Researcher: How does a binder grip a site where greasy side chains lie among polar and charged ones, beside a strand offering backbone hydrogen bonds? The target is a zinc-binding domain-containing protein from Nitrososphaerota, and the binder is a nanobody, numbered sequentially along its chain.

Target: MIIGRVLDNEKRVKFDTDVFCTDCGKKVPGGLQTGESYYQTQEFLVELENFKKNYLCGVCRDKKRRN

Starting nanobody: QVQLVESGGGLVQPGGSLRLSCAASGFSLSSESVANMGWFRQAPGQGLEAVAAIRRSDGSIYYADSVKGRFTISRDNSKNTLYLQMNSLRAEDTAVYYCAALMTRYSGRITLTVYWGQGTLVTVSS

Predicted complex (target, then binder):
């Protein structure tokens, strides 16, 4: 899963972070990635925080879409 | 325990100055594990805006266009404190100002963690 952006032909940074589903508490799967030029930017910091606040696992997301 | 505590906010008239401080504990500001550290603000009814930051990888300093020439970010490693000197303040600078650190940890994989202070209110009003 990519958080933020990766430019064409840009190297990727693989990372872990403590993010949990806002509904059920299941931890986000490993293998998060972002662009090497992006991962230390202020925009990435904001985007990572928004991801943490809004993350739903696949099961919980599917429940919301069904209704 | 990583902790960031902001101080120095308050009420000031247009054209005035304030200096914000962000005291860090539980880590060193000079550590290579600090990937980015800086100041953000949120005005009433607005989203979070990056104000100024220092990036570890190349030491570059970022300023938002709206604050260039008026605000200066700096740090004092001996006091483990990040500063924001705010000069020529305007009404549109009114916001809650937050200090934040993006930290990396390597133990075979990179772990990214963002730490935030509680914020300090800056009000610019006559």

Modeller: All structures and binding effects here come from computed models of the complex, with nothing measured. At the start, the binder's CDR3 pairs with the target strand at Asp16 and reaches the helix carrying Phe44 and Leu45. CDR1, CDR2 and framework residues meet the target between Gln40 and Glu49. Each mutant is compared with the parent, the best design so far.

Researcher: What does p.Thr113Gln do in CDR3?

Modeller: Predicted affinity is about the same, so the parent stays. Threonine has no consistent target partner, and the glutamine cannot be placed reliably.

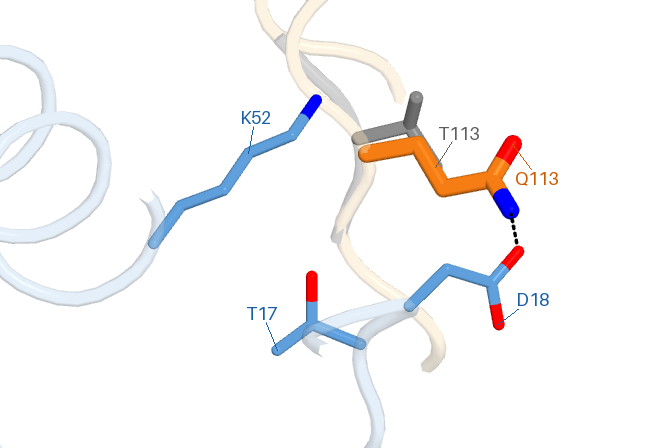
Binder p.Thr113Gln, with the old side chain gray, the new one orange, and target Thr17, Asp18 and Lys52 blue. Each close-up shows one of several predicted models, with close polar atoms joined by dashes; some don't hold up in repeat predictions, and the text doesn't count them.

Researcher: And p.Ala35Ser + p.Asn36Tyr, in CDR1?

Modeller: This is a comparable predicted binder and is not kept. In the parent, Ala35 rests against target Gln40 and Asn36 hydrogen-bonds to that residue's backbone. Where the replacements sit is uncertain.

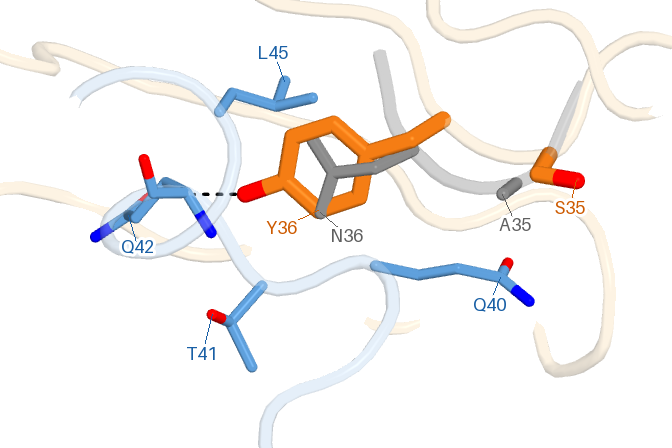
Binder p.Ala35Ser + p.Asn36Tyr with target Gln40, Thr41, Gln42 and Leu45.

Researcher: What about p.Thr113Asp?

Modeller: Predicted affinity hardly moves, and the parent stands. Unlike the unengaged threonine, aspartate brings a negative charge near target Asp18, but any repulsion seems to cost little.

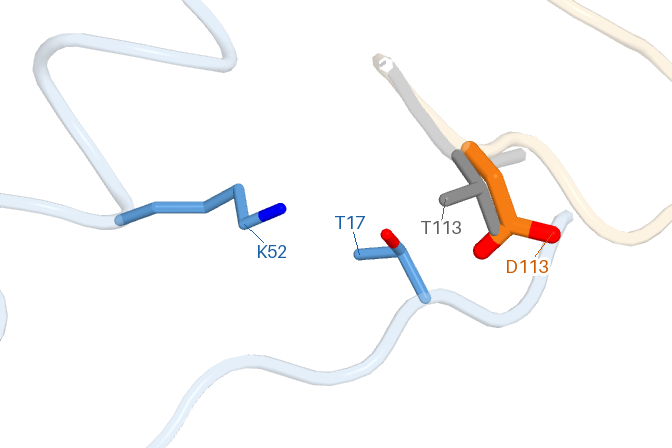
Binder p.Thr113Asp with target Thr17 and Lys52.

Researcher: On either side of that position, p.Leu112Thr + p.Val114Leu?

Modeller: The mutant is level with the parent in predicted affinity, so neither mutation is retained. Binder Leu112 contacts target Phe15 and Phe44 while its backbone hydrogen-bonds to Asp16 and Thr17; binder Val114 meets target Leu45. Neither new side chain is modelled with confidence, leaving the tolerance unexplained.

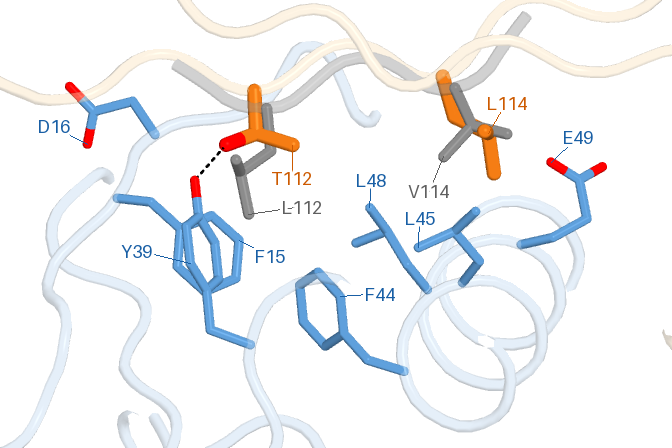
Binder p.Leu112Thr + p.Val114Leu with target Phe15, Asp16, Phe44 and Leu45.

Researcher: How does p.Leu112Arg fare?

Modeller: It is a poorer predicted binder and is dropped. Arginine's placement is unclear, but a long, charged side chain probably suits the rings of target Phe15 and Phe44 less well than leucine does.

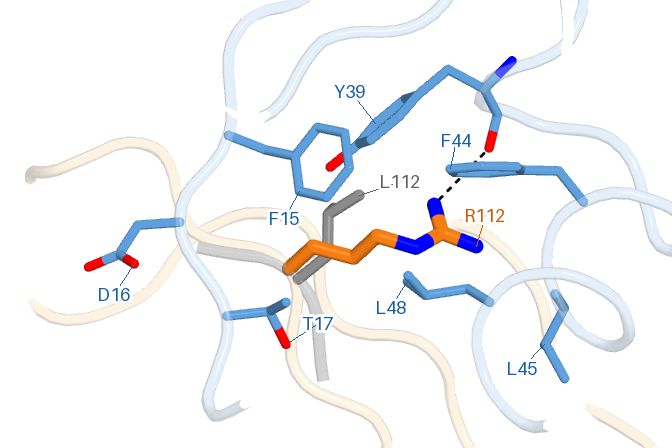
Binder p.Leu112Arg with target Phe15, Tyr39 and Phe44.

Researcher: What of p.Ala35Asp + p.Tyr62Lys, across CDR1 and CDR2?

Modeller: There is no clear change in predicted affinity, and the parent remains. The original alanine touches target Gln40, and the tyrosine touches target Gln42. The model cannot say whether their charged replacements preserve those contacts.

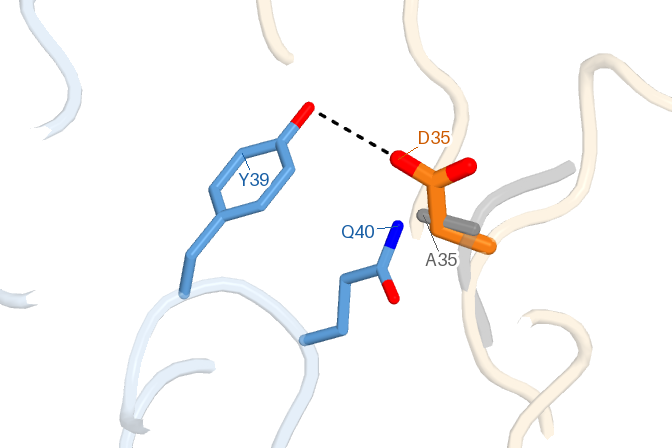
Binder p.Ala35Asp with target Tyr39 and Gln40.

Researcher: And p.Leu112Ile?

Modeller: Predicted affinity is higher, and this becomes the parent. Isoleucine keeps leucine's backbone hydrogen bonds and its contacts with target Phe15 and Phe44, and also reaches target Tyr39. Binder Leu102 now touches target Phe44 too. Branching closer to the backbone apparently fits the same hydrocarbon bulk more snugly among these rings.

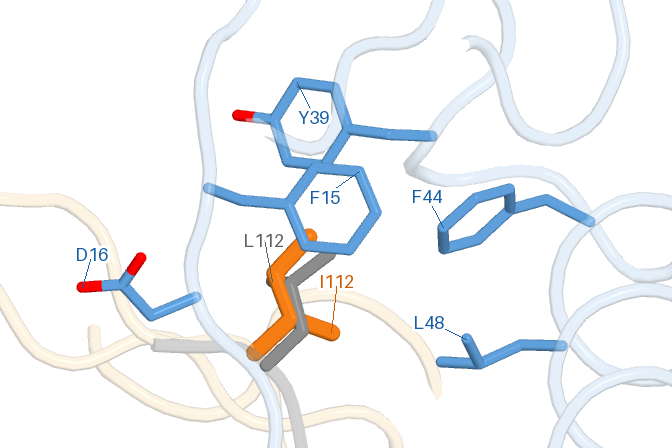
Binder p.Leu112Ile with target Phe15, Tyr39 and Phe44.

Researcher: From there, what does p.Ile112Gln do?

Modeller: It gives a far poorer predicted binder, so isoleucine stays. Glutamine has no dependable modelled position. Its amide would likely shed water without adequate compensation where isoleucine lies against target Phe15, Tyr39 and Phe44.

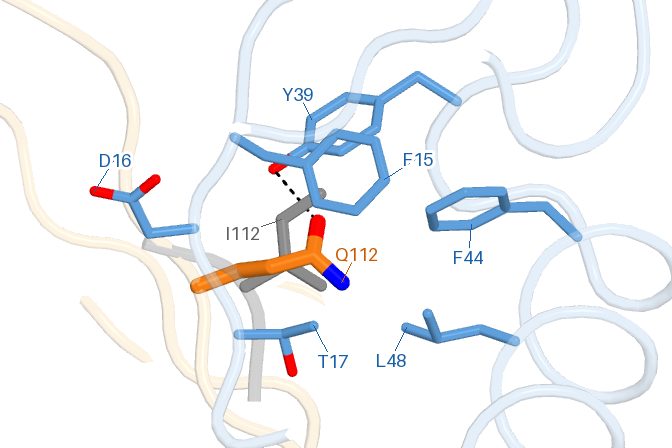
Binder p.Ile112Gln with target Phe15, Tyr39 and Phe44.

Researcher: Elsewhere in CDR3, p.Leu102Arg?

Modeller: Predicted affinity is lower, and the mutant is set aside. Leucine nestles against target Phe44 and Leu45. Arginine's arrangement is uncertain, though its charge is plausibly unwelcome on that nonpolar helix face.

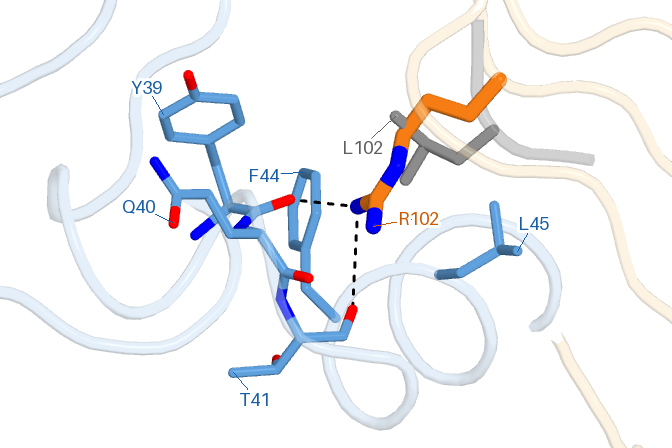
Binder p.Leu102Arg with target Tyr39, Phe44 and Leu45.

Researcher: What happens with p.Ile110Leu?

Modeller: This is a better predicted binder and the new parent. Isoleucine in this CDR3 position touches target Phe15 and pairs backbone to backbone with Asp16. Leucine does both and extends to target Val13 and Tyr39, suggesting fuller coverage of the hydrophobic patch. Elsewhere, binder Ala100 gains contact with target Leu45, while target Gln42 loses a hydrogen bond from binder Asn36 and packing from binder Ala53.

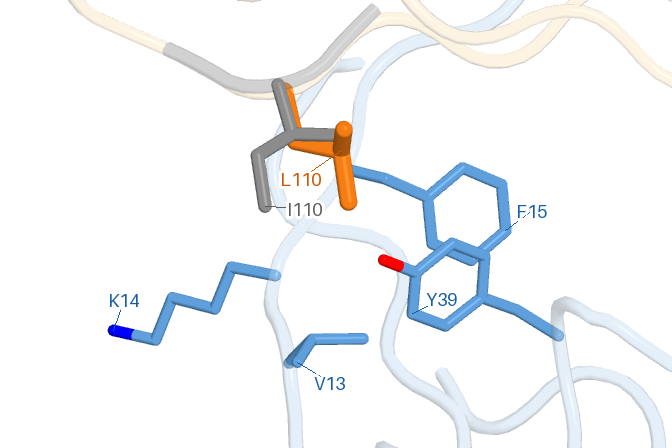
Binder p.Ile110Leu with target Val13, Phe15 and Tyr39.

Researcher: How about p.Ala53Gly + p.Arg109Tyr?

Modeller: Predicted affinity is essentially unchanged, and neither is carried forward. In CDR2, alanine and glycine both merely graze target Gln42. In CDR3, tyrosine gives up arginine's salt bridge to target Asp16 and finds no lasting partner. Other contacts shift both ways, so the pair cannot isolate what that bridge is worth.

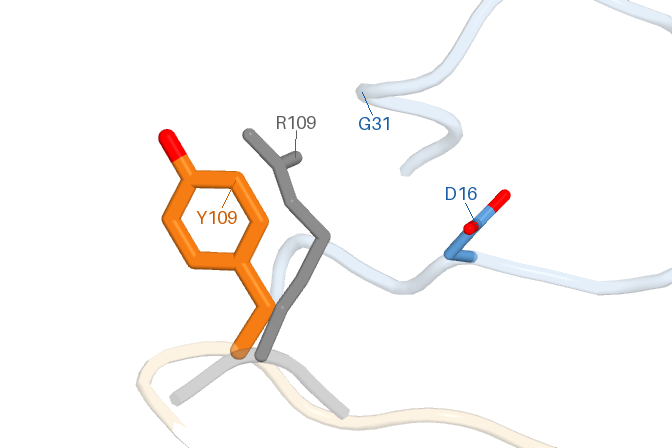
Binder p.Arg109Tyr with target Asp16 and Gly31.

Researcher: And p.Asn36Leu + p.Thr111Ile?

Modeller: Together they give higher predicted affinity, and both enter the parent. In CDR1, leucine trades asparagine's hydrogen bond and packing at target Gln40 for contact with Gln42 and Leu45. Binder position 111 only brushes target Asp16, before and after. Binder Leu48 and Arg109 gain contacts with target Glu49 and Phe15 respectively, while binder Ala100 loosens from target Leu45. Added nonpolar contact with the helix may explain the gain, but neither mutation can be credited alone.

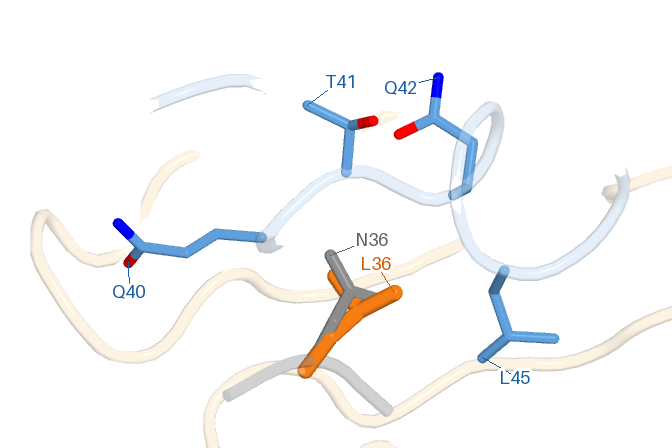
Binder p.Asn36Leu with target Gln40, Gln42 and Leu45.

Researcher: What does p.Leu102Val give?

Modeller: A poorer predicted binder, so leucine is retained. Valine still touches target Leu45 but loses Phe44. Binder Leu36 also leaves target Leu45 for Gln40 and Thr41, and binder Ala35 meets target Tyr39. Taken with the arginine mutant, this suggests that position 102 needs both reach and nonpolar character.

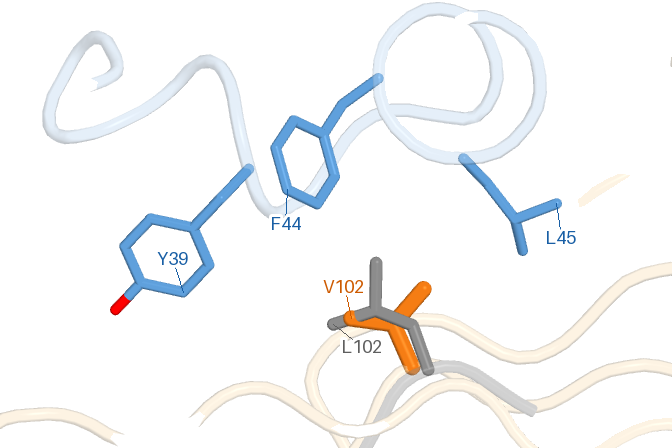
Binder p.Leu102Val with target Tyr39, Phe44 and Leu45.

Researcher: And p.Arg109Gln, by itself?

Modeller: Predicted affinity is similar, and the parent keeps arginine. Glutamine stays against target Asp16 but lacks the salt bridge and the contact with target Phe15. The charge pair therefore seems to add little, perhaps because water competes for both partners.

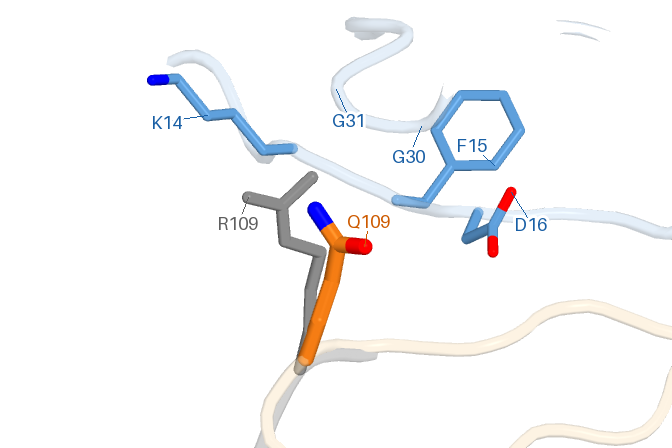
Binder p.Arg109Gln with target Lys14, Phe15 and Asp16.

Researcher: How does p.Tyr62Asp + p.Ala100Ile compare?

Modeller: As a predicted binder it roughly matches the parent, which stays. Aspartate gives up most of tyrosine's contact with target Gln42, whereas isoleucine in CDR3 settles against target Leu45, which alanine scarcely reaches. Binder Val114 gains contact with target Glu49 as binder Leu48 loses it, and binder Trp116 leaves target Leu45. Gains and losses may cancel.

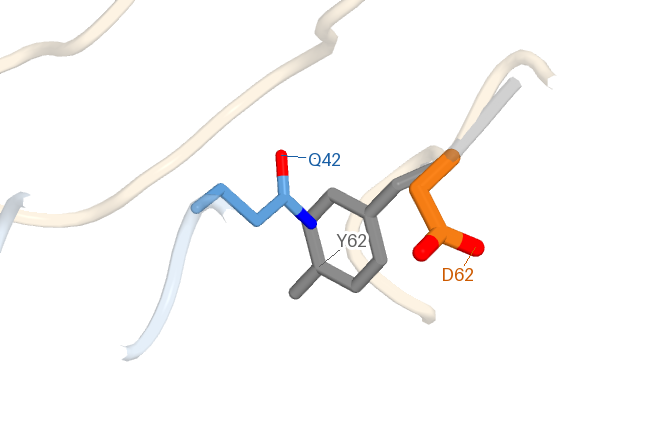
Binder p.Tyr62Asp with target Gln42.

Researcher: What about p.Leu110Tyr?

Modeller: Its predicted affinity is lower, so it is not adopted. Tyrosine preserves leucine's contacts with target Val13 and Phe15 and the backbone bond to Asp16, but loses target Tyr39. Binder Leu36 and Arg109 also part from target Leu45 and Phe15 respectively, although binder Ala35 gains target Gln40. The larger, rigid ring may change how the nanobody sits.

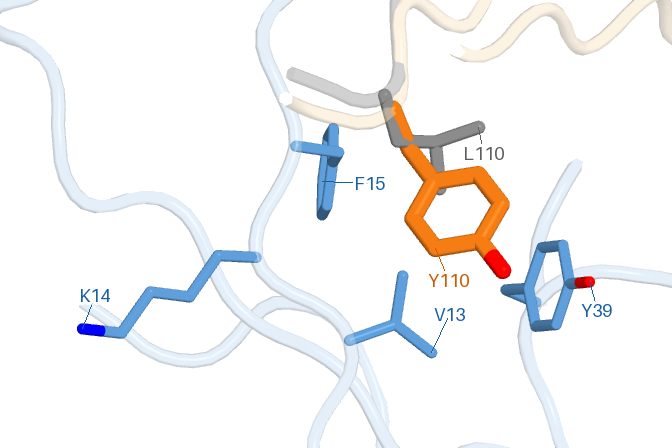
Binder p.Leu110Tyr with target Val13, Phe15 and Tyr39.

Researcher: Which design is best overall?

Modeller: The one carrying p.Asn36Leu + p.Ile110Leu + p.Thr111Ile + p.Leu112Ile. It is a far better predicted binder than the start, with an interface modelled at moderate confidence.

Its sequence: QVQLVESGGGLVQPGGSLRLSCAASGFSLSSESVALMGWFRQAPGQGLEAVAAIRRSDGSIYYADSVKGRFTISRDNSKNTLYLQMNSLRAEDTAVYYCAALMTRYSGRLIITVYWGQGTLVTVSS

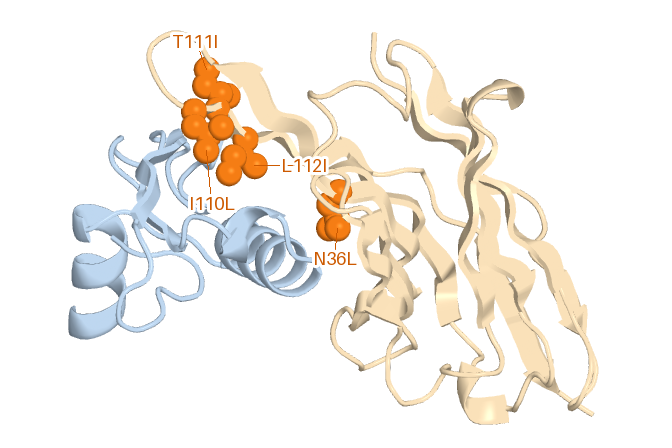
The final complex, with the target pale blue, the binder pale orange and side chains that differ from the start as orange spheres.

Researcher: So what does this target want from a binder?

Modeller: The predictions favor a CDR3 that pairs its backbone with target Asp16 and presents well-fitted aliphatic side chains: leucine at binder position 110 for target Val13, Phe15 and Tyr39; isoleucine at 112 for target Phe15, Tyr39 and Phe44; and leucine at 102 for target Phe44 and Leu45. Shape matters, since leucine and isoleucine are preferred at different positions.

Binder Leu36 also covers the helix, though it is supported only jointly with Ile111. Framework Phe40 and Trp116 contact that helix too, but no mutant tests them.

The predictions disfavor arginine at binder positions 102 and 112, glutamine at 112, the shorter valine at 102 and tyrosine at 110. Threonine at 112 is tolerated in place of leucine when paired with Leu114, so polarity there is not always penalized. Binder positions 109 and 113 look permissive: the fit of the hydrophobic side chains appears to matter more than the charges beside them.